Q: What stands out at this site on the target, UPF0102 protein TPSD3_11435 from Gammaproteobacteria?

A: A strand cysteine whose backbone is open to pairing, beside a helix bearing leucines. The complexes here are models, and every binding outcome is a prediction drawn from them.

Q: The target sequence is: MPSSASQQQLGRWAEDTARRHLCAQGLTWLCSNYRCRFGEIDLIMQQGEVIVLVEVRYRKNTHYGGAAVSIDARKQQRLLHTASHYLQHHPELADCTCRFDAVLLEGDLHSPQLDWVIDAFQAS

The starting nanobody, numbered sequentially along its chain, is: QVQLVESGGGSVQAGGSLRLSCAASGSISSIRVVGWFRQAPGKEREGVAALDTRRGIPYYANSVKGRFTVSLDNAKNTVYLQMNSLKPEDTALYYCAAALRPFSIWSSALIYDYWGQGTQVTVSA

The predicted pose of the binder on its target:
């Protein structure tokens, strides 16, 4: 085994870790890495009648990365358009409300700290 | 295509009431949220209230909670904003807006796809 992971491996690990945590919390996984011309969404989950769109981030060094996730208006607009594109292709979800969350993973890969930030757009 | 027409604005004394109407026409079956926004001179536009038209769930800004009520008349395809106990600081141009997706950030103008022209509300001391 290599002693260190590539950036791609770290990204997949972070998304898988977040997905497993959210599933353990009772959410249902719908899609990973949804992409369209407007942008991309790391995870799409469902909690009852709420579609939860998740941004996943990993920071190895918590010294610099303890701040809460901030999503500026430009990023918010791209996420809204991408989410709308997904929902346009999934009419069975038409009655669901949409929410944006963030999952922050920090520290060592063997025992990371996980912070699930619910409704991350409203943190502004 | 959706068209929104506001009505019911006017002038009242403080403590009075007004009911604004937002009549929707066109492809109205696609509307999931109707929001009310206001803009006073020299201020940023702000969300006042909204209604998830399928679930019937209302949302209110703290500044109007308990005084304003949003409701829907399905037969007339009209959303109302009942404004009671009006104050001079409620003076503004009021807009209705419609969103095709019920995103949780109801007070963000970014989620709204269609906008009305606005109706003036003036509250004198």
């Amino acid at each position: 085994m290599p002693s260190s992971a590539s950036q791609q491996q770290l990204g997949r690990w972070a998304e898988d870790t977040a997905r497993r945590h959210l599933c353990a919390q009772g959410l249902t996984w719908l899609c990973s890495n949804y992409r369209c011309r407007f942008g991309e969404i790391d995870l799409i989950m469902q909690q009852g009648e709420v579609i939860v769109l998740v941004e996943v981030r990993y920071r190895k060094n918590t010294h610099y990365g303890g701040a809460a996730v901030s999503i500026d208006a430009r990023k918010q607009q791209r996420l809204l358009h991408t989410a709308s594109h997904y929902l346009q292709h999934h009419p069975e979800l038409a009655d669901c409300t949409c929410r944006f969350d963030a999952v922050l993973l920090e520290g060592d890969l063997h025992s990371p700290q996980l912070d699930w930030v619910i409704d991350a757009f409203q943190a502004s | 295509q959706v068209q929104l027409v506001e009505s019911g604005g006017g002038s009242v004394q403080a403590g009075g009431s007004l009911r604004l109407s937002c009549a929707a026409s066109g492809s109205i079956s696609s509307i999931r949220v109707v929001g009310w926004f206001r803009q006073a001179p020299g201020k940023e536009r702000e969300g006042v209230a909204a209604l998830d038209t399928r679930r019937g769930i209302p949302y209110y800004a703290n500044s109007v909670k308990g005084r304003f009520t949003v409701s829907l008349d399905n037969a007339k395809n009209t959303v109302y904003l009942q404004m009671n106990s009006l104050k001079p600081e409620d003076t503004a141009l009021y807009y209705c807006a419609a969103a095709l997706r019920p995103f949780s950030i109801w007070s963000s103008a970014l989620i709204y796809d269609y906008w009305g022209q606005g109706t003036q509300v003036t509250v004198s001391a």

How do they meet?

A: The binder's CDR3 pairs backbone to backbone with target Cys98, while its Phe103 nestles between that strand and the helix.

Q: What does R55V/I105T do to the binder?

A: Arg55 in CDR2 forms a salt bridge with target Glu49, and Ile105 in CDR3 rests on target Leu80 and Phe121. The pair ranks worse, with no reliable placement on the target. Losing either the charge or the hydrophobic bulk could be responsible.

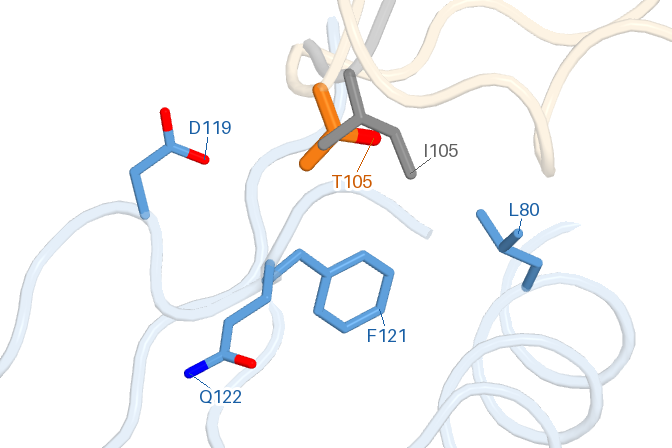
I105T near target Leu80 and Phe121, with the old side chain gray, the new one orange and target residues blue. Each close-up shows one of several predicted models, with close polar atoms joined by dashes; the discussion ignores those that don't recur across predictions.

Q: And P58T?

A: Pro58, in CDR2, has no lasting contact with the target. Predicted binding is unchanged. Threonine stays clear too, so the starting design remains the current lead.

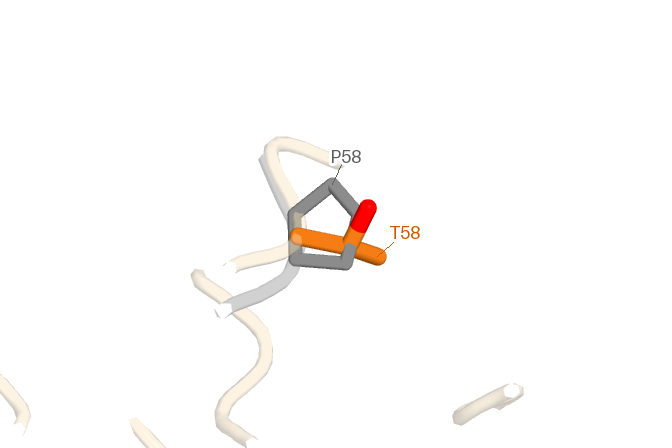
P58T, with no target residue near enough to draw.

Q: What about I105D?

A: This replaces the isoleucine against target Leu80 and Phe121. It underperforms in silico, and the complex becomes uncertain. A carboxylate probably suits that oily patch poorly, especially with target Asp119 nearby.

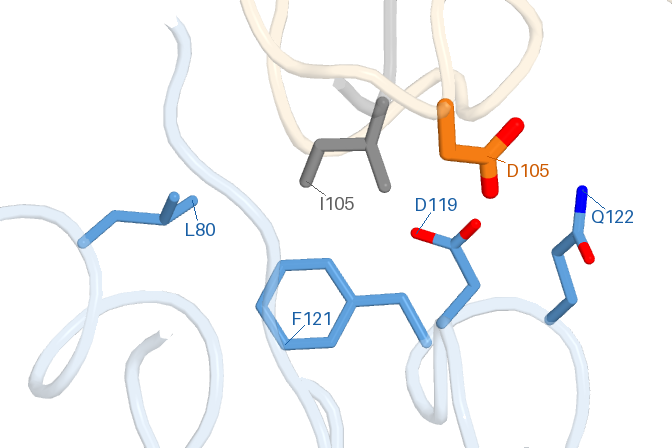
I105D beside target Leu80, Asp119 and Phe121.

Q: And I105P?

A: The same isoleucine contacts are at stake. The modelled interaction gets stronger, making this the current lead. Proline lies against target Gln122, and binder Leu110 now reaches target Ala73 and Gln76. The ring may hold CDR3 in a shape that fits the helix.

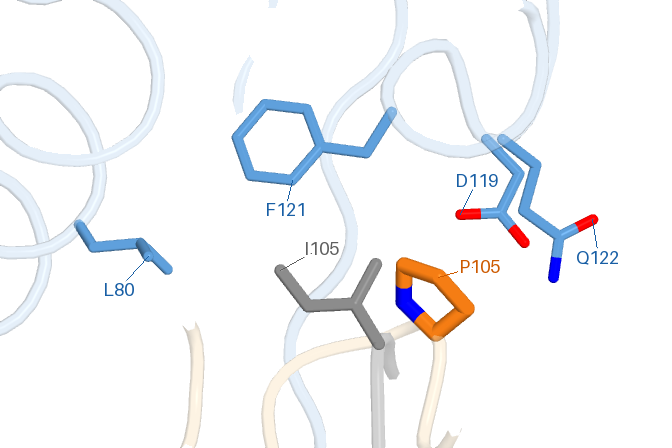
I105P beside target Phe121 and Gln122.

Q: How does the round with R32G/I111L go?

A: Arg32 in CDR1 hydrogen-bonds to the backbone of target Ala94, and Ile111 in CDR3 touches target Leu80. The pair ranks far worse and has no dependable binding position. This round cannot separate the two substitutions.

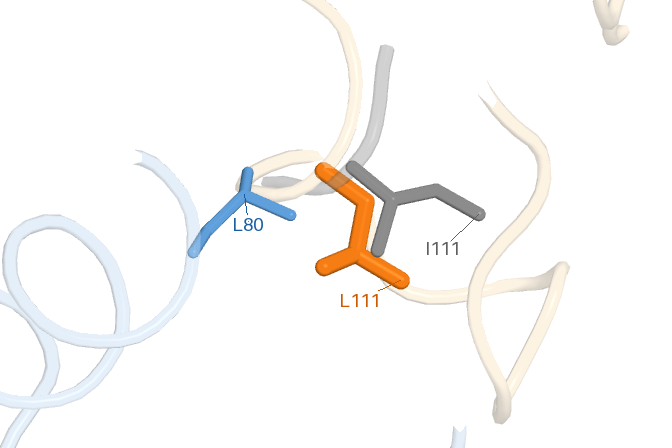
I111L beside target Leu80.

Q: What happens with R101Y?

A: Arg101 in CDR3 leans on target Leu87. Predicted binding is greatly improved, and tyrosine joins the current lead. It covers target Ser84 as well as Leu87, and binder Phe103 also reaches Leu87, although binder Arg55 loses a hydrogen bond to the backbone of target Asp95. A broad ring plausibly covers this helix face better than a flexible, charged chain.

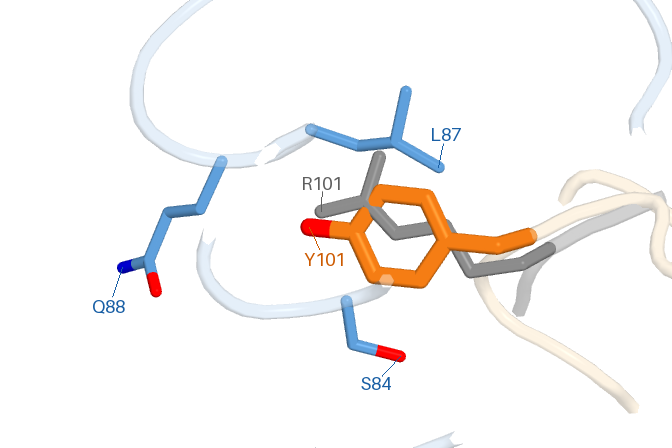
R101Y beside target Ser84, Leu87 and Gln88.

Q: And P102A/A109P, both in CDR3?

A: Pro102 touches target Thr97 and pairs with the Cys98 backbone, while Ala109 makes no steady contact. The pair outperforms the current lead in silico and replaces it. Ala102 keeps the same contacts, Pro109 stays off the target, and binder Arg32 and Arg55 gain hydrogen bonds to the backbone of target Asp95. Moving the proline may settle the loop, but neither substitution can be credited alone.

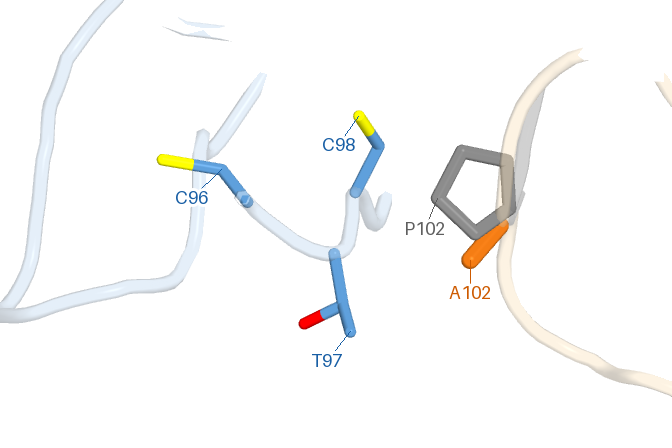
P102A beside target Thr97 and Cys98.

Q: What does S104D do?

A: Ser104 in CDR3 pairs with the backbone of target Cys98, touches Arg99 and hydrogen-bonds to Asp119. The variant is expected to be a weaker binder. Aspartate keeps the Cys98 and Arg99 contacts but puts a negative charge beside Asp119, probably trading a hydrogen bond for repulsion.

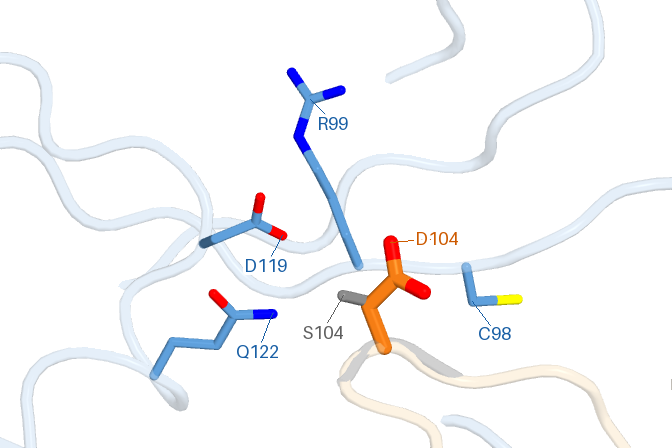
S104D beside target Cys98, Arg99 and Asp119.

Q: And P105K?

A: In the current lead, Pro105 rests on target Phe121 and Gln122. The modelled interaction gets much weaker. Lysine keeps only Phe121, while binder Phe103 leaves target Leu87 and binder Arg54 leaves target Asp95. Losses that distant suggest proline helps position the whole loop.

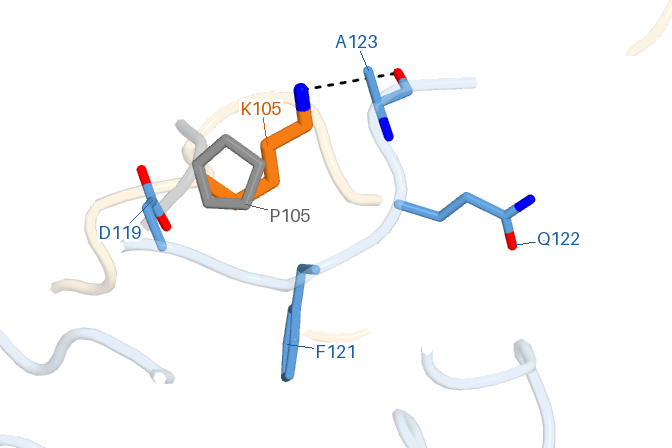
P105K beside target Phe121 and Gln122.

Q: How does Y101Q fare?

A: Tyr101 lies across target Ser84 and Leu87. Predicted binding is reduced. Glutamine touches the same residues, and binder Arg54 gains contact with target Ala94, so the contacts alone do not explain it. A polar amide may cover leucine less well than a ring does.

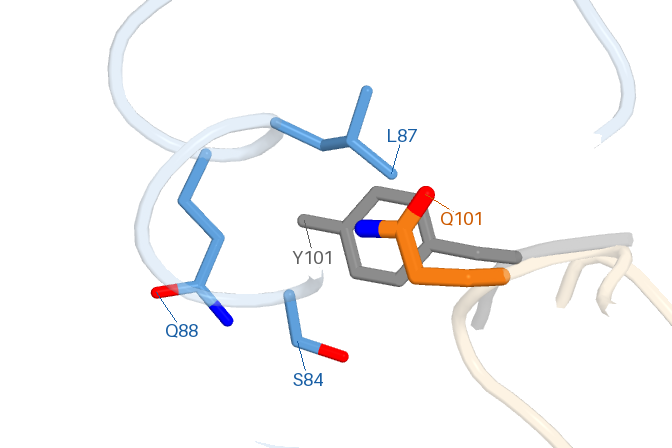
Y101Q beside target Ser84 and Leu87.

Q: What about D52I/F103L?

A: Asp52 in CDR2 only grazes target Thr97, whereas Phe103 fills a hollow lined by target Leu80, Ala83, Leu87, Cys98 and Phe100. The pair ranks far worse. Ile52 has no steady contact, and Leu103 retains only Leu80 and Cys98. Binder Arg32 and Arg55 lose hydrogen bonds to the target backbone, though Arg32 gains a salt bridge with target Asp95. An underfilled hollow is a plausible cause, but F103L is not tested alone.

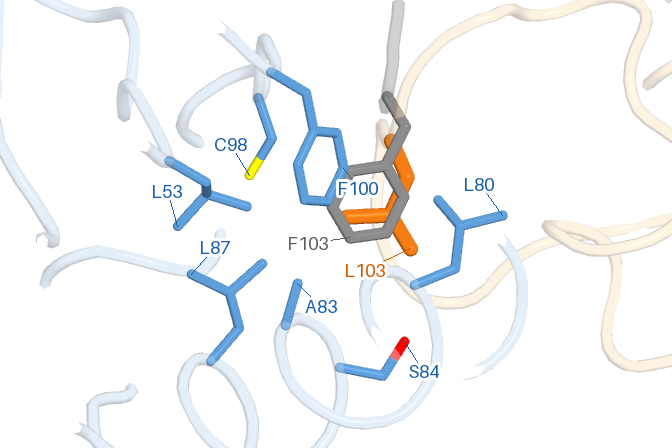
F103L among target Leu80, Ala83, Leu87, Cys98 and Phe100.

Q: And Y101V?

A: Again the ring on target Ser84 and Leu87 is replaced. The variant underperforms by a wide margin in silico. Valine touches both and adds target Cys98, but binder Phe103 loses Leu87. Being hydrophobic seems insufficient here without the breadth of a ring.

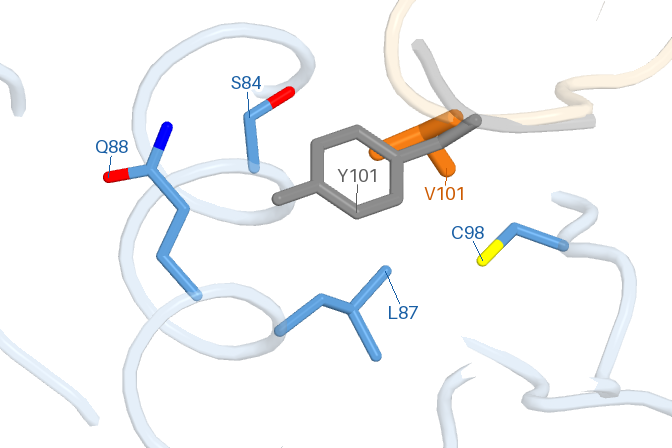
Y101V beside target Ser84, Leu87 and Cys98.

Q: What does I111L do by itself?

A: Ile111 sits against target Leu80. Predicted binding is sharply reduced. Leucine still touches Leu80, so the contacts offer no explanation, though isoleucine's branching near the backbone may support the loop. This substitution could account for the R32G/I111L result, leaving the importance of Arg32 open.

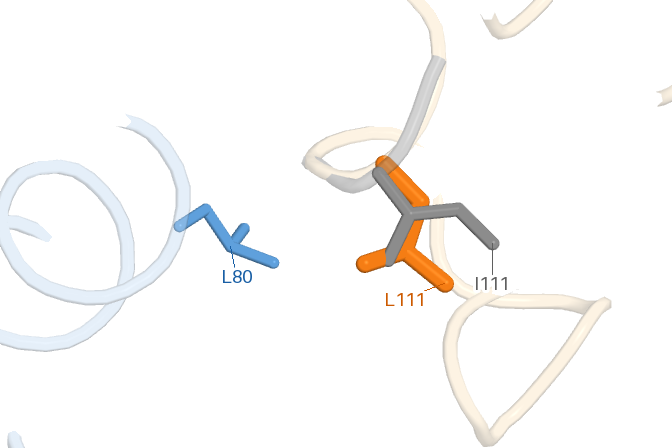
I111L next to target Leu80.

Q: And D52Y?

A: Asp52 just brushes target Thr97. The variant ranks about the same, and the current lead stays. Tyrosine finds no steady contact. Binder Arg32 and Arg55 lose hydrogen bonds to the target backbone, perhaps offset by new contacts, including a salt bridge from Arg32 to target Asp95.

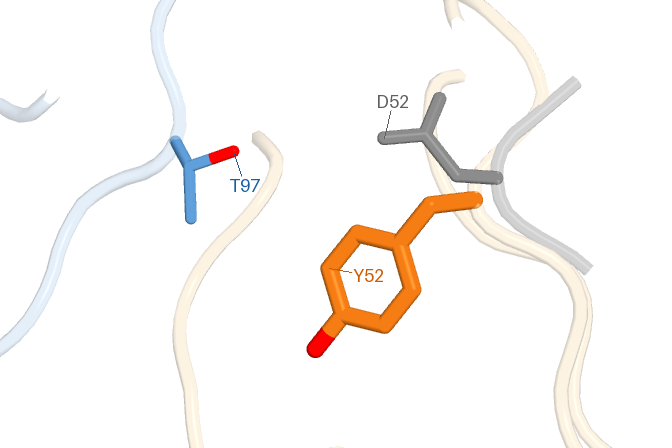
D52Y near target Thr97.

Q: What about L110F?

A: Leu110 in CDR3 lies along target Ala73, Gln76 and Gln77. The modelled interaction gets weaker. Phenylalanine keeps Ala73 and Gln77 but loses Gln76, suggesting that a flat ring follows this stretch of helix less closely.

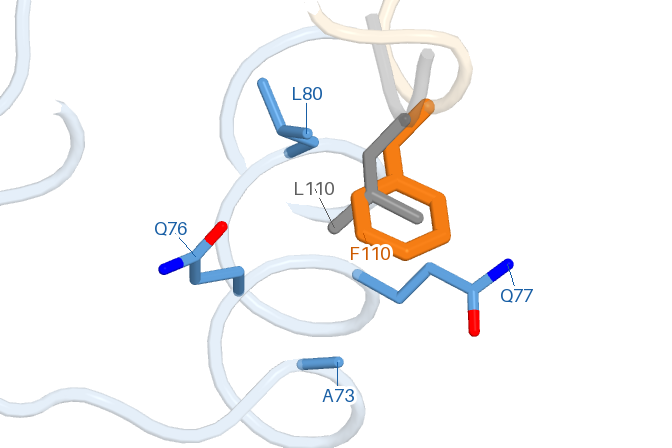
L110F beside target Ala73, Gln76 and Gln77.

Q: And D52A?

A: This shortens the aspartate at the fringe of target Thr97. Predicted binding is unchanged, so it is not kept. Alanine makes no steady contact, and binder Arg32 again trades backbone hydrogen bonds for a salt bridge with target Asp95. With both large and small side chains tolerated, this position appears permissive.

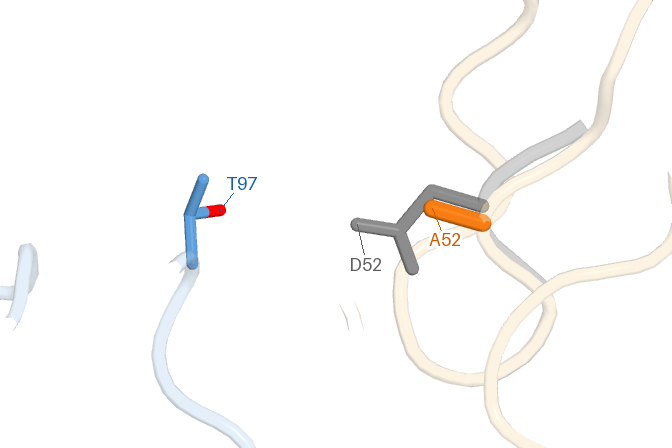
D52A near target Thr97.

Q: Which design ranks best overall?

A: The one carrying R101Y/P102A/I105P/A109P. It is expected to be a far stronger binder than the start, and its interface is predicted with confidence.

Its sequence is: QVQLVESGGGSVQAGGSLRLSCAASGSISSIRVVGWFRQAPGKEREGVAALDTRRGIPYYANSVKGRFTVSLDNAKNTVYLQMNSLKPEDTALYYCAAALYAFSPWSSPLIYDYWGQGTQVTVSA

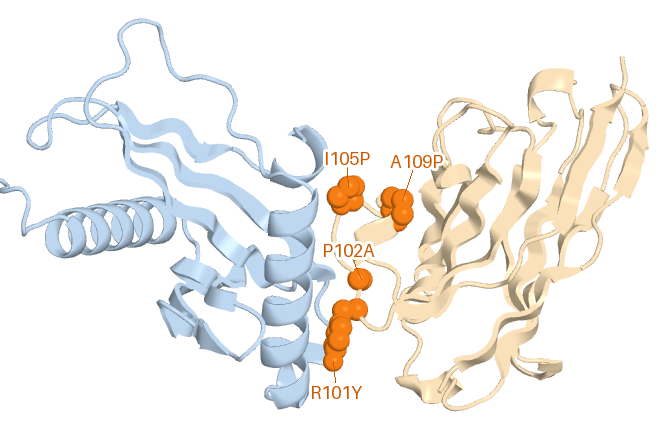
The final complex, with the target pale blue, the binder pale orange and side chains that differ from the start as orange spheres.

Q: What does this target want from a binder?

A: The predictions favor a CDR3 that pairs with the backbone of target Cys98 through binder positions 102 and 104 and covers the neighboring helix. That means an aromatic ring at 101 over target Ser84 and Leu87, and probably phenylalanine at 103 to fill the hollow. They favor serine at 104 facing target Asp119, proline at 105 by target Phe121 and Gln122, and Leu110 and Ile111 along the helix. Ala102 and Pro109 are supported only as a pair.

At the rim, binder Arg32, Arg54 and Arg55 engage the target loop around Asp95, and Arg55 also reaches target Glu49, though none is tested alone. Binder positions 52 and 58 appear tolerant. The predictions argue against aspartate at 104, a charged residue at 105, glutamine or valine at 101, phenylalanine at 110, and even the modest change to leucine at 111.